Researcher: A phenylalanine sits in a loop beside a helical surface of NPr, a phosphocarrier protein from Pseudomonadota. That surface is the site for our nanobody, whose residues are numbered sequentially rather than by an antibody scheme.

The target is: MTTAVLKIENIKGLHARASAKLVEVVERFDADATVRKDGETASGDSIMGLLMLAASIGTYIEVETRGPDAEPLLAAITALVADKFGEGD

The starting nanobody is: QVQLQESGGGLVQPGGSLRLSCAASGLTVSNIMASWYRQAPGKERELVATTISRYNFTQYADSVKGRFTISRDNAKNTVSLQMNSLKPEDTAVYYCNLRDIEYRRSENYWGQGTQVTVSS

Here is the predicted structure of the unmutated complex.
């Protein structure tokens, strides 16, 4: 089990396209992700769940990964978030 | 076919330095996730350092921050881990891992490991 607290830095936050990219990253690893914000929890394989977190720019999410690839998955998610989900804002 | 060859391990005194190298053939290191893992006897394999070239991203385990540096040399197609201020708890077999995170199919390649022993 590994965890990180990540700052949302893209202007649109964890909206539909960003959530879809996060799910695609999770699917490439033999691991699961759980994303939390303000007491709400979403599975990293659920676009709708991630959208419902309503994580906007400047806010923080907590990401927890589990499974054989937990550590590399967390590193990949961290990189995606730091890259503003590829949204050159 | 992809092959990884690790080198640079050995016996070193506490406070010493070693540089591990991972030479890749059949795969270009410039656009992948490259990682070093280690496994001490009786312990689970743990991630030590990761670099992801696409995002210009580097991350280290807390236990090695400030002492270890992961780097890539695209001309030599190698990934390296510079290990400074070594401690006995760094004793482990170190593994190079290369992973393509750009495609739906995950290609995950491991080296055979190189022993690092830190002891008086």

What does the nanobody touch at the outset?

Modeller: All structures and binding outcomes here come from computer prediction, not measurement. The phenylalanine is the target's F29, contacted by the binder's M33, R99 and I101. The binder's Y55 and F57 lie along the target helix spanning A75 to D83, and its framework L47 meets the target's E71.

Researcher: Consider R99→L + S106→Y, both in the binder's CDR3. R99 rests on the target's F29 and forms a salt bridge with D69, while S106 grazes R28. Does this raise, lower or preserve predicted binding?

Modeller: It lowers it. No reliable pose emerges, so the new contacts are unknown. Losing the salt bridge may matter in this setting, but the mutations can't be separated.

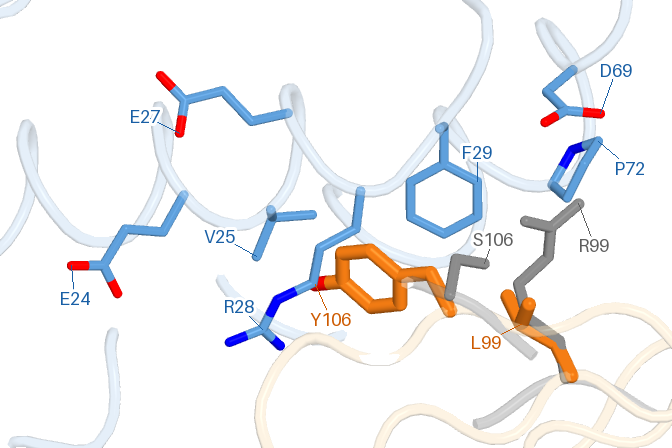
R99→L + S106→Y overlaid on the earlier pose near target R28, F29 and D69, with old side chains gray, new ones orange and target residues blue. The close-ups each come from a single predicted structure, whose polar contacts are dashed; some don't hold up in repeat predictions, and the text doesn't count them.

Researcher: Could I52→Y + Y103→S boost affinity? I52, in CDR2, lightly touches the target's A75, A76 and A79, and Y103, in CDR3, brushes R28.

Modeller: No, predicted binding falls. The model can't place this variant with confidence. Tyrosine may be too bulky against those alanines, though the lost ring at 103 could also be responsible.

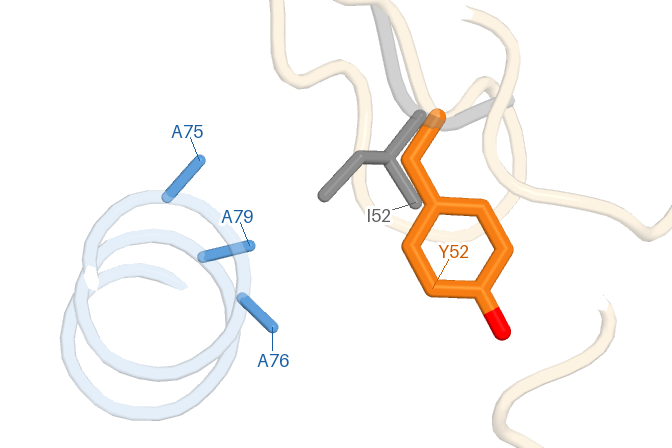
I52→Y beside target A75, A76 and A79.

Researcher: Tell me whether I52→L + Y55→F affects binding. I52 skims those same alanines, and Y55, also in CDR2, lies against the target's A79 and D83.

Modeller: It seems to: modelled binding weakens, and the docking is uncertain. Both mutations are conservative, moving a branch point and removing a hydroxyl, and the contacts don't explain the loss.

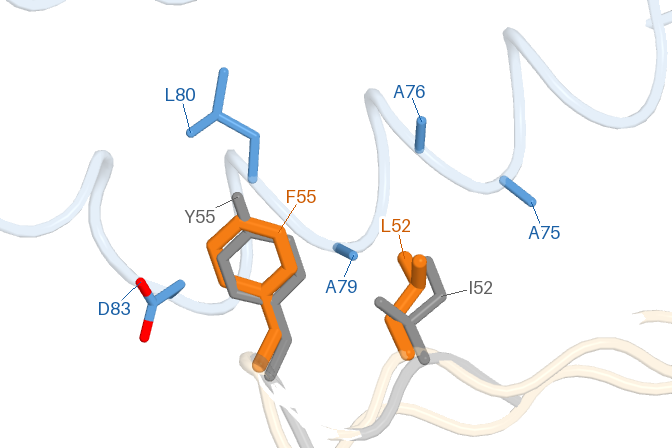
I52→L + Y55→F near target A75, A76, A79 and D83.

Researcher: How should M33→I + R99→N rank against the best design so far, still the starting one? M33, in CDR1, touches the target's F29 and P72, and R99 links F29 and D69.

Modeller: Below it in predicted binding, with no trustworthy pose. Both replacements are shorter, so they may cover F29 less well.

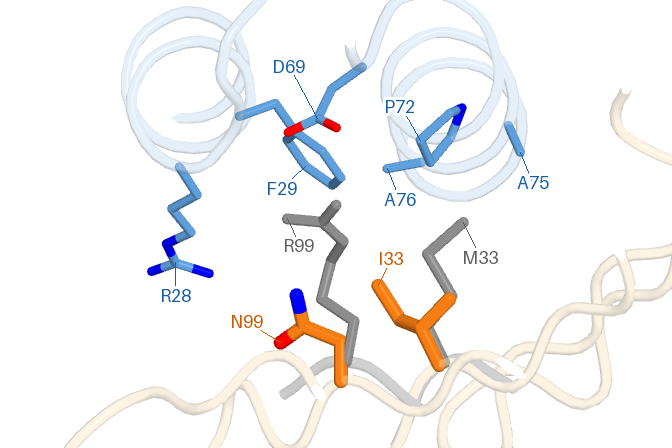
M33→I + R99→N overlaid on the earlier pose near target F29, D69 and P72.

Researcher: Does M33→L + R105→E improve binding? M33 sits on the target's F29 and P72, while R105, in CDR3, has no lasting contact.

Modeller: No, it is predicted to make binding worse, and the placement is unresolved. Leucine may fit less readily than flexible methionine, or the added negative charge may suit this acidic surface poorly.

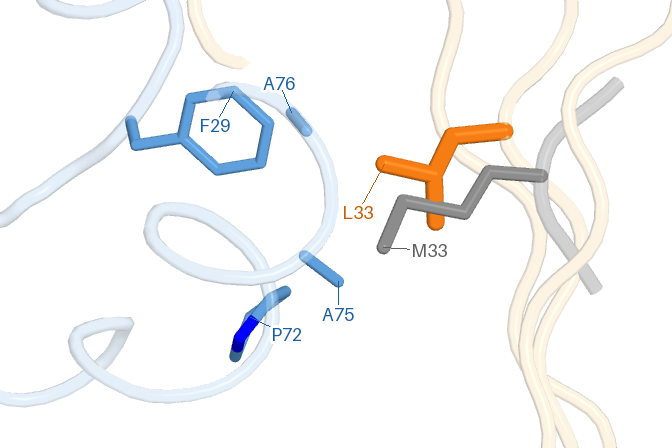
M33→L beside target F29, P72, A75 and A76.

Researcher: F57, in CDR2, covers the target's A75, T78 and A79, and Y103 just reaches R28. Does the F57→I + Y103→F variant hold on as well as before?

Modeller: No, it is expected to hold on less well. Without a dependable pose, I can't tell whether the smaller side chain at 57 or the missing hydroxyl at 103 is responsible.

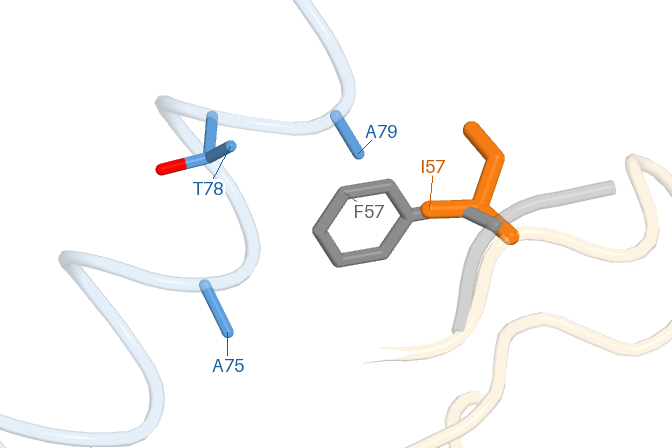
F57→I overlaid on the earlier pose near target A75, T78 and A79.

Researcher: Consider Y55→F + S106→T. Y55 meets the target's A79 and D83, and S106 is at the edge of R28. Does predicted binding rise, fall or hold?

Modeller: It falls, and no clear pose forms. Both variants carrying Y55→F lose ground, hinting that a polar group on this ring is useful, but neither isolates it.

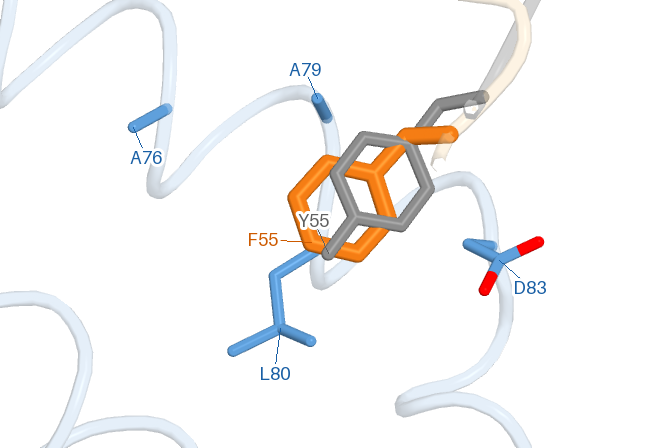
Y55→F beside target A79, L80 and D83.

Researcher: Could T50→M + Q59→L + R99→H boost affinity? T50 and Q59, in CDR2, both graze the target's A75, and R99 contacts F29 and D69.

Modeller: No, computed binding drops, with no settled placement. Histidine is shorter than arginine and mostly neutral, so it probably can't keep the salt bridge. The hydrophobic replacements in CDR2 could contribute too.

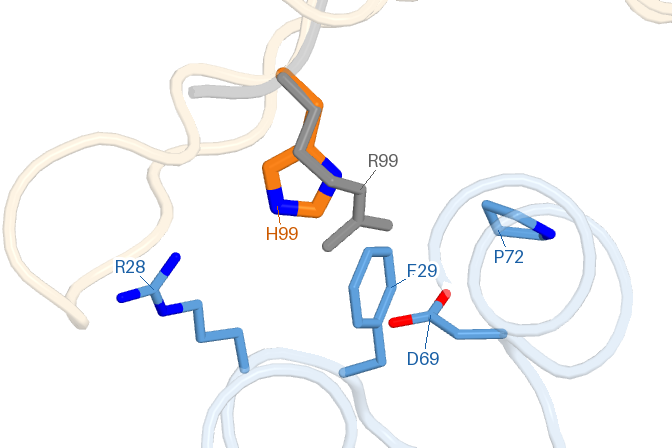
R99→H overlaid on the earlier pose near target F29, D69 and P72.

Researcher: Tell me whether M33→S + R99→L affects binding. Both original residues touch the target's F29, with M33 also on P72 and R99 paired with D69.

Modeller: It seems to: predicted binding weakens and the pose is in doubt. Serine offers little hydrophobic surface and leucine has no charge, so packing and charge pairing may suffer together.

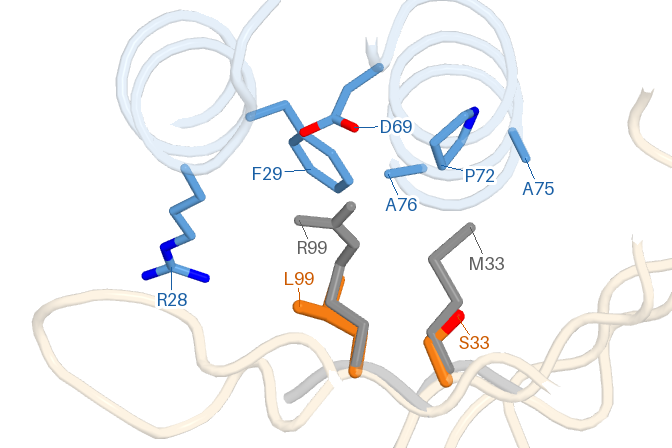
M33→S + R99→L overlaid on the earlier pose near target F29, D69 and P72.

Researcher: How should I52→L + Y103→E rank? I52 makes glancing contact with the target's A75, A76 and A79, as Y103 does with R28.

Modeller: Below the starting design in the predictions, which therefore stays the best design so far. Glutamate might in principle pair with R28, but there is no credible pose to show it, and such light contacts don't explain the decline.

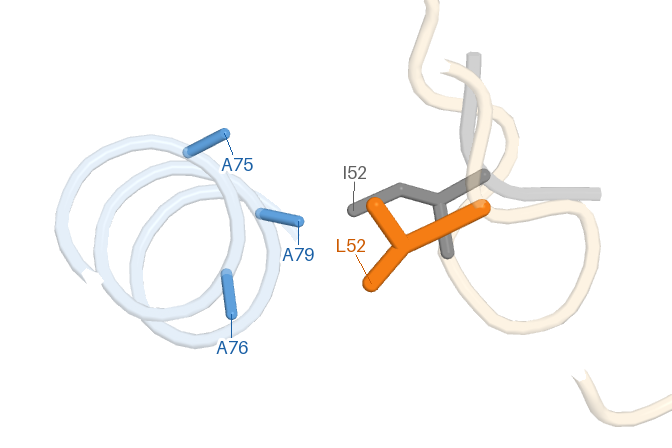
I52→L beside target A75, A76 and A79.

Researcher: Does F57→I + Q59→N improve binding? F57 lies over the target's A75, T78 and A79, and Q59 brushes A75.

Modeller: Yes, predicted binding improves, and both mutations carry forward. The pose shifts: I57 sits on the target's A79, L80 and D83, and N59 on A79. The binder's M33 gains A75 and A76, its framework R45 forms a salt bridge with E71, and its Y55 leaves A79 and D83. Smaller side chains may let the helix settle differently. F57→I lost ground alongside Y103→F, so its partner seems to matter.

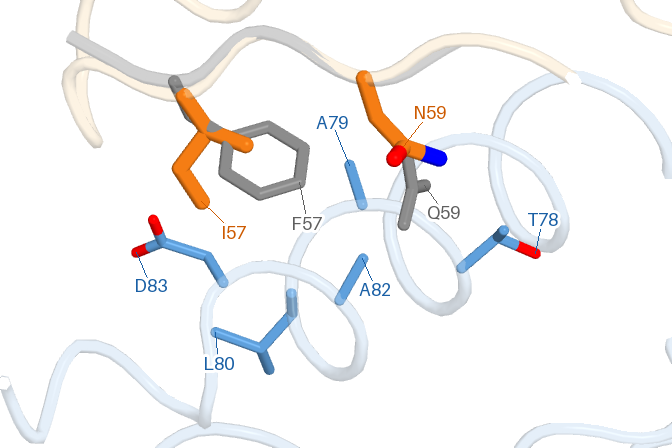
F57→I + Q59→N near target A79, L80 and D83, with the old binder overlaid on the new pose.

Researcher: Y55 now rests on the target's V25. R99 touches F29 and P72, pairs with D69 and hydrogen-bonds to the backbone of R28. Does the Y55→S + R99→W variant hold on as well?

Modeller: No, it is predicted to hold on far less well, with no convincing pose. Serine probably can't cover V25, and rigid tryptophan may crowd the space by F29 and P72.

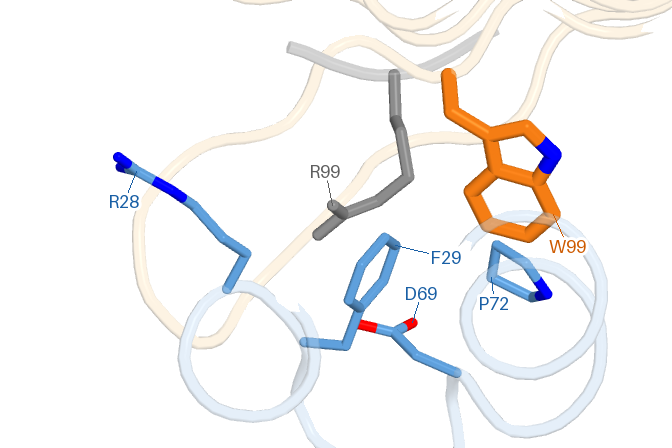
R99→W beside target R28, F29, D69 and P72.

Researcher: Consider I101→Y + R105→D + N108→M, all in CDR3. I101 touches the target's R28 and F29, with a backbone hydrogen bond to R28. R105 forms a salt bridge with D30, and N108 skims D69 and P72. Does predicted binding rise, fall or hold?

Modeller: It falls. Y101 keeps the packing but not the hydrogen bond, D105 has no stable contact, and M108 lies on P72. The extra packing apparently doesn't offset the polar losses, and aspartate may be repelled by the target's D30.

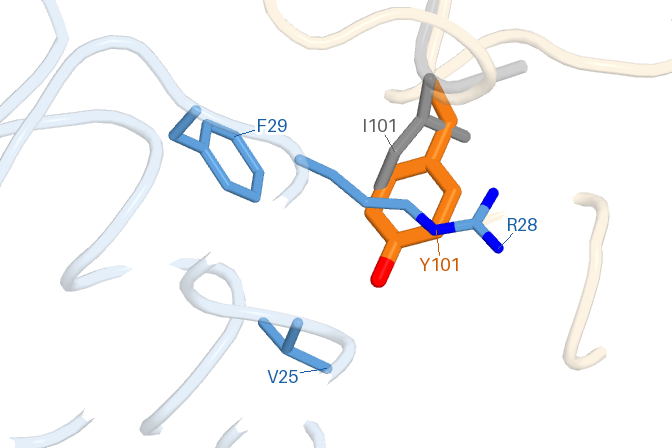
I101→Y beside target V25, R28 and F29.

Researcher: Could Y55→W + R99→L boost affinity? Y55 touches the target's V25, and R99 still engages R28, F29, D69 and P72.

Modeller: Yes, predicted binding rises greatly, making this the best design so far. W55 spreads over the target's K21, V25 and R28 and hydrogen-bonds to E24. Its broad ring plausibly suits the valine and the hydrocarbon stems of lysine and arginine. L99 packs against F29, D69 and P72 without the salt bridge, so that bridge is dispensable here, although earlier variants with R99→L fared worse. The credit belongs to the pair.

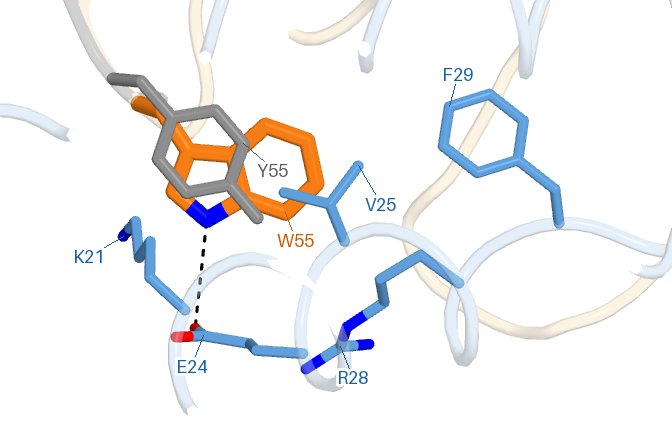
Y55→W beside target K21, E24, V25 and R28.

Researcher: Tell me whether I101→E + R104→K + S106→Y affects binding. In CDR3, I101 touches the target's F29. R104 lies on R28, hydrogen-bonds to the backbone of A31 and pairs with D32. S106 grazes D30, P68 and D69.

Modeller: It seems to: modelled binding improves, and all three are kept. E101 makes no regular contact, and K104 has a backbone hydrogen bond to the target's R28. Y106 covers R28 and F29 and bonds to R28 backbone to backbone. The binder's R105 gains packing on F29 and D30 and a salt bridge to D30, while W55 loses its bond to E24. Y106 may take over covering F29 from I101, in a setting quite different from the first step.

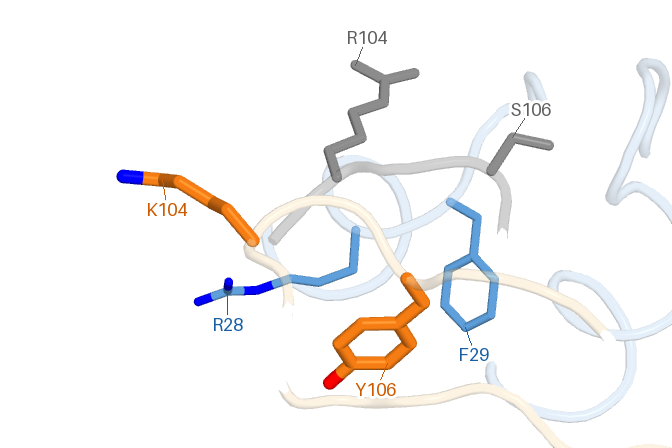
R104→K + S106→Y near target R28 and F29, with the old binder overlaid on the new pose.

Researcher: How should I32→V + R105→P rank? I32, in CDR1, has no persistent contact. R105 lies on the target's F29 and D30, pairs with D30 and hydrogen-bonds to the backbone of E27.

Modeller: Above the best design so far in predicted binding, so it takes over. V32 also stays off the target, and P105 keeps the packing without the polar bonds. The binder's W55 gains contact with K21, while K104 loses its hydrogen bond and sits near the like charge of the target's R28. The contacts don't clearly explain the gain. Proline may stiffen CDR3 in a useful shape, or valine may act indirectly.

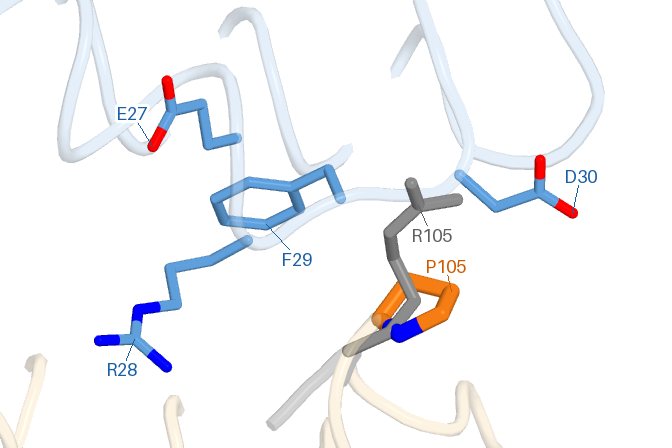
R105→P beside target E27, R28, F29 and D30.

Researcher: Does S35→A + N97→R improve binding? S35, in CDR1, just meets the target's A75, and N97, in CDR3, just meets P72.

Modeller: No, it makes predicted binding far worse, leaving no reliable pose. A long, charged arginine may not fit beside P72, though the lost serine hydroxyl could matter too.

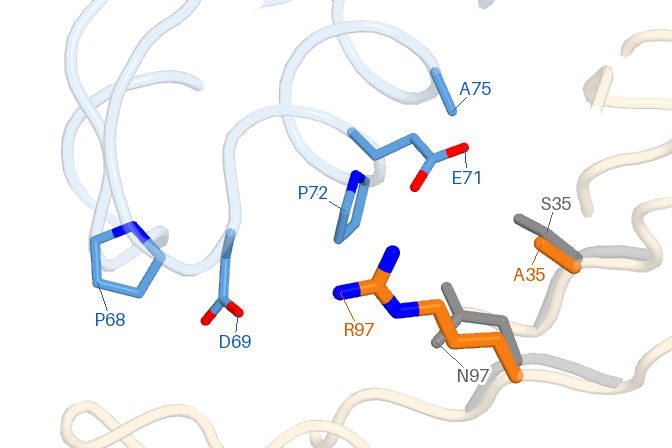
S35→A + N97→R overlaid on the earlier pose near target E71, P72 and A75.

Researcher: N59 rests on the target's A79, and N108 now touches and hydrogen-bonds to D69. Does the N59→D + N108→Y variant hold on as well?

Modeller: No, its predicted hold is much weaker, and its placement is uncertain. Aspartate would put a charge against a nonpolar alanine, and tyrosine may be too large to keep the bond to D69.

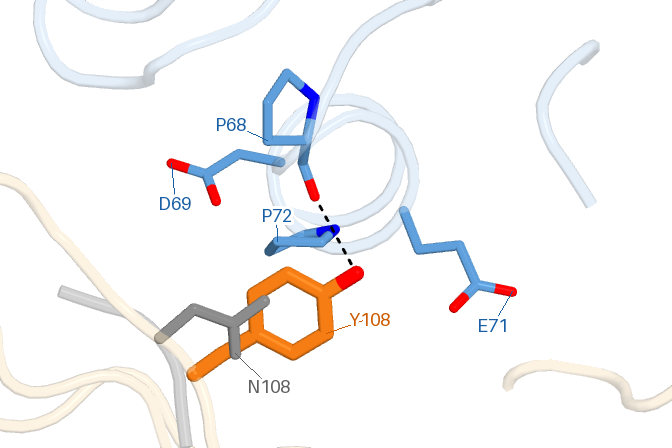
N108→Y beside target P68, D69, E71 and P72.

Researcher: Consider W55→Y + Y106→R. W55 spans the target's K21, E24, V25 and R28, and again hydrogen-bonds to E24. Y106 covers R28 and F29, with its backbone bond to R28. Does predicted binding rise, fall or hold?

Modeller: It falls sharply. Y55 retains only V25. R106 touches the target's R28 and bonds to its backbone, but leaves F29. The binder's P105 loses F29 and D30, while its N108 gains packing on P72 and a bond to the backbone of P68, and K104 is no longer close to R28. Reduced aromatic cover is the likely cause, though the two mutations can't be weighed separately.

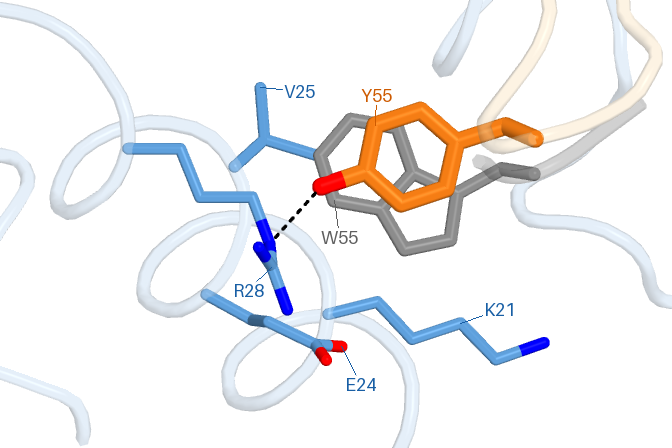
W55→Y beside target K21, E24, V25 and R28.

Researcher: Which design is best overall?

Modeller: The one carrying I32→V + Y55→W + F57→I + Q59→N + R99→L + I101→E + R104→K + R105→P + S106→Y. Its predicted binding is far better than the starting design's, and its interface is modelled with confidence.

Its sequence is: QVQLQESGGGLVQPGGSLRLSCAASGLTVSNVMASWYRQAPGKERELVATTISRWNITNYADSVKGRFTISRDNAKNTVSLQMNSLKPEDTAVYYCNLLDEEYKPYENYWGQGTQVTVSS

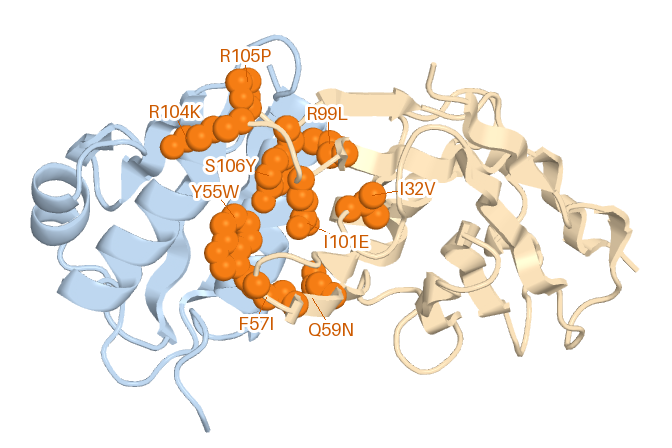
The whole final complex, with the target pale blue, the binder pale orange and side chains that differ from the start as orange spheres.

Researcher: What does this target want from a binder?

Modeller: The predictions favor hydrophobic cover around the target's F29, supplied by the binder's M33, L99, P105 and aromatic Y106, with M33 and L99 also on P72. They favor a broad ring at binder position 55, where tryptophan spans the target's K21, E24, V25 and R28. Against the target's alanine-rich helix, they favor modest, uncharged side chains, as in the binder's I52, I57 and N59. Polar contacts complete the interface: the binder's N108 bonds to the target's D69, and its framework Y37 and R45 engage E71.

They argue against shrinking the binder's rings at 55 and 106, adding bulk at 52, 97 or 108, putting tryptophan at 99, or placing acids at 59 or 105. Each preference is tentative, because mutations always come in groups, and the same mutation can fare differently when its partners or the pose change.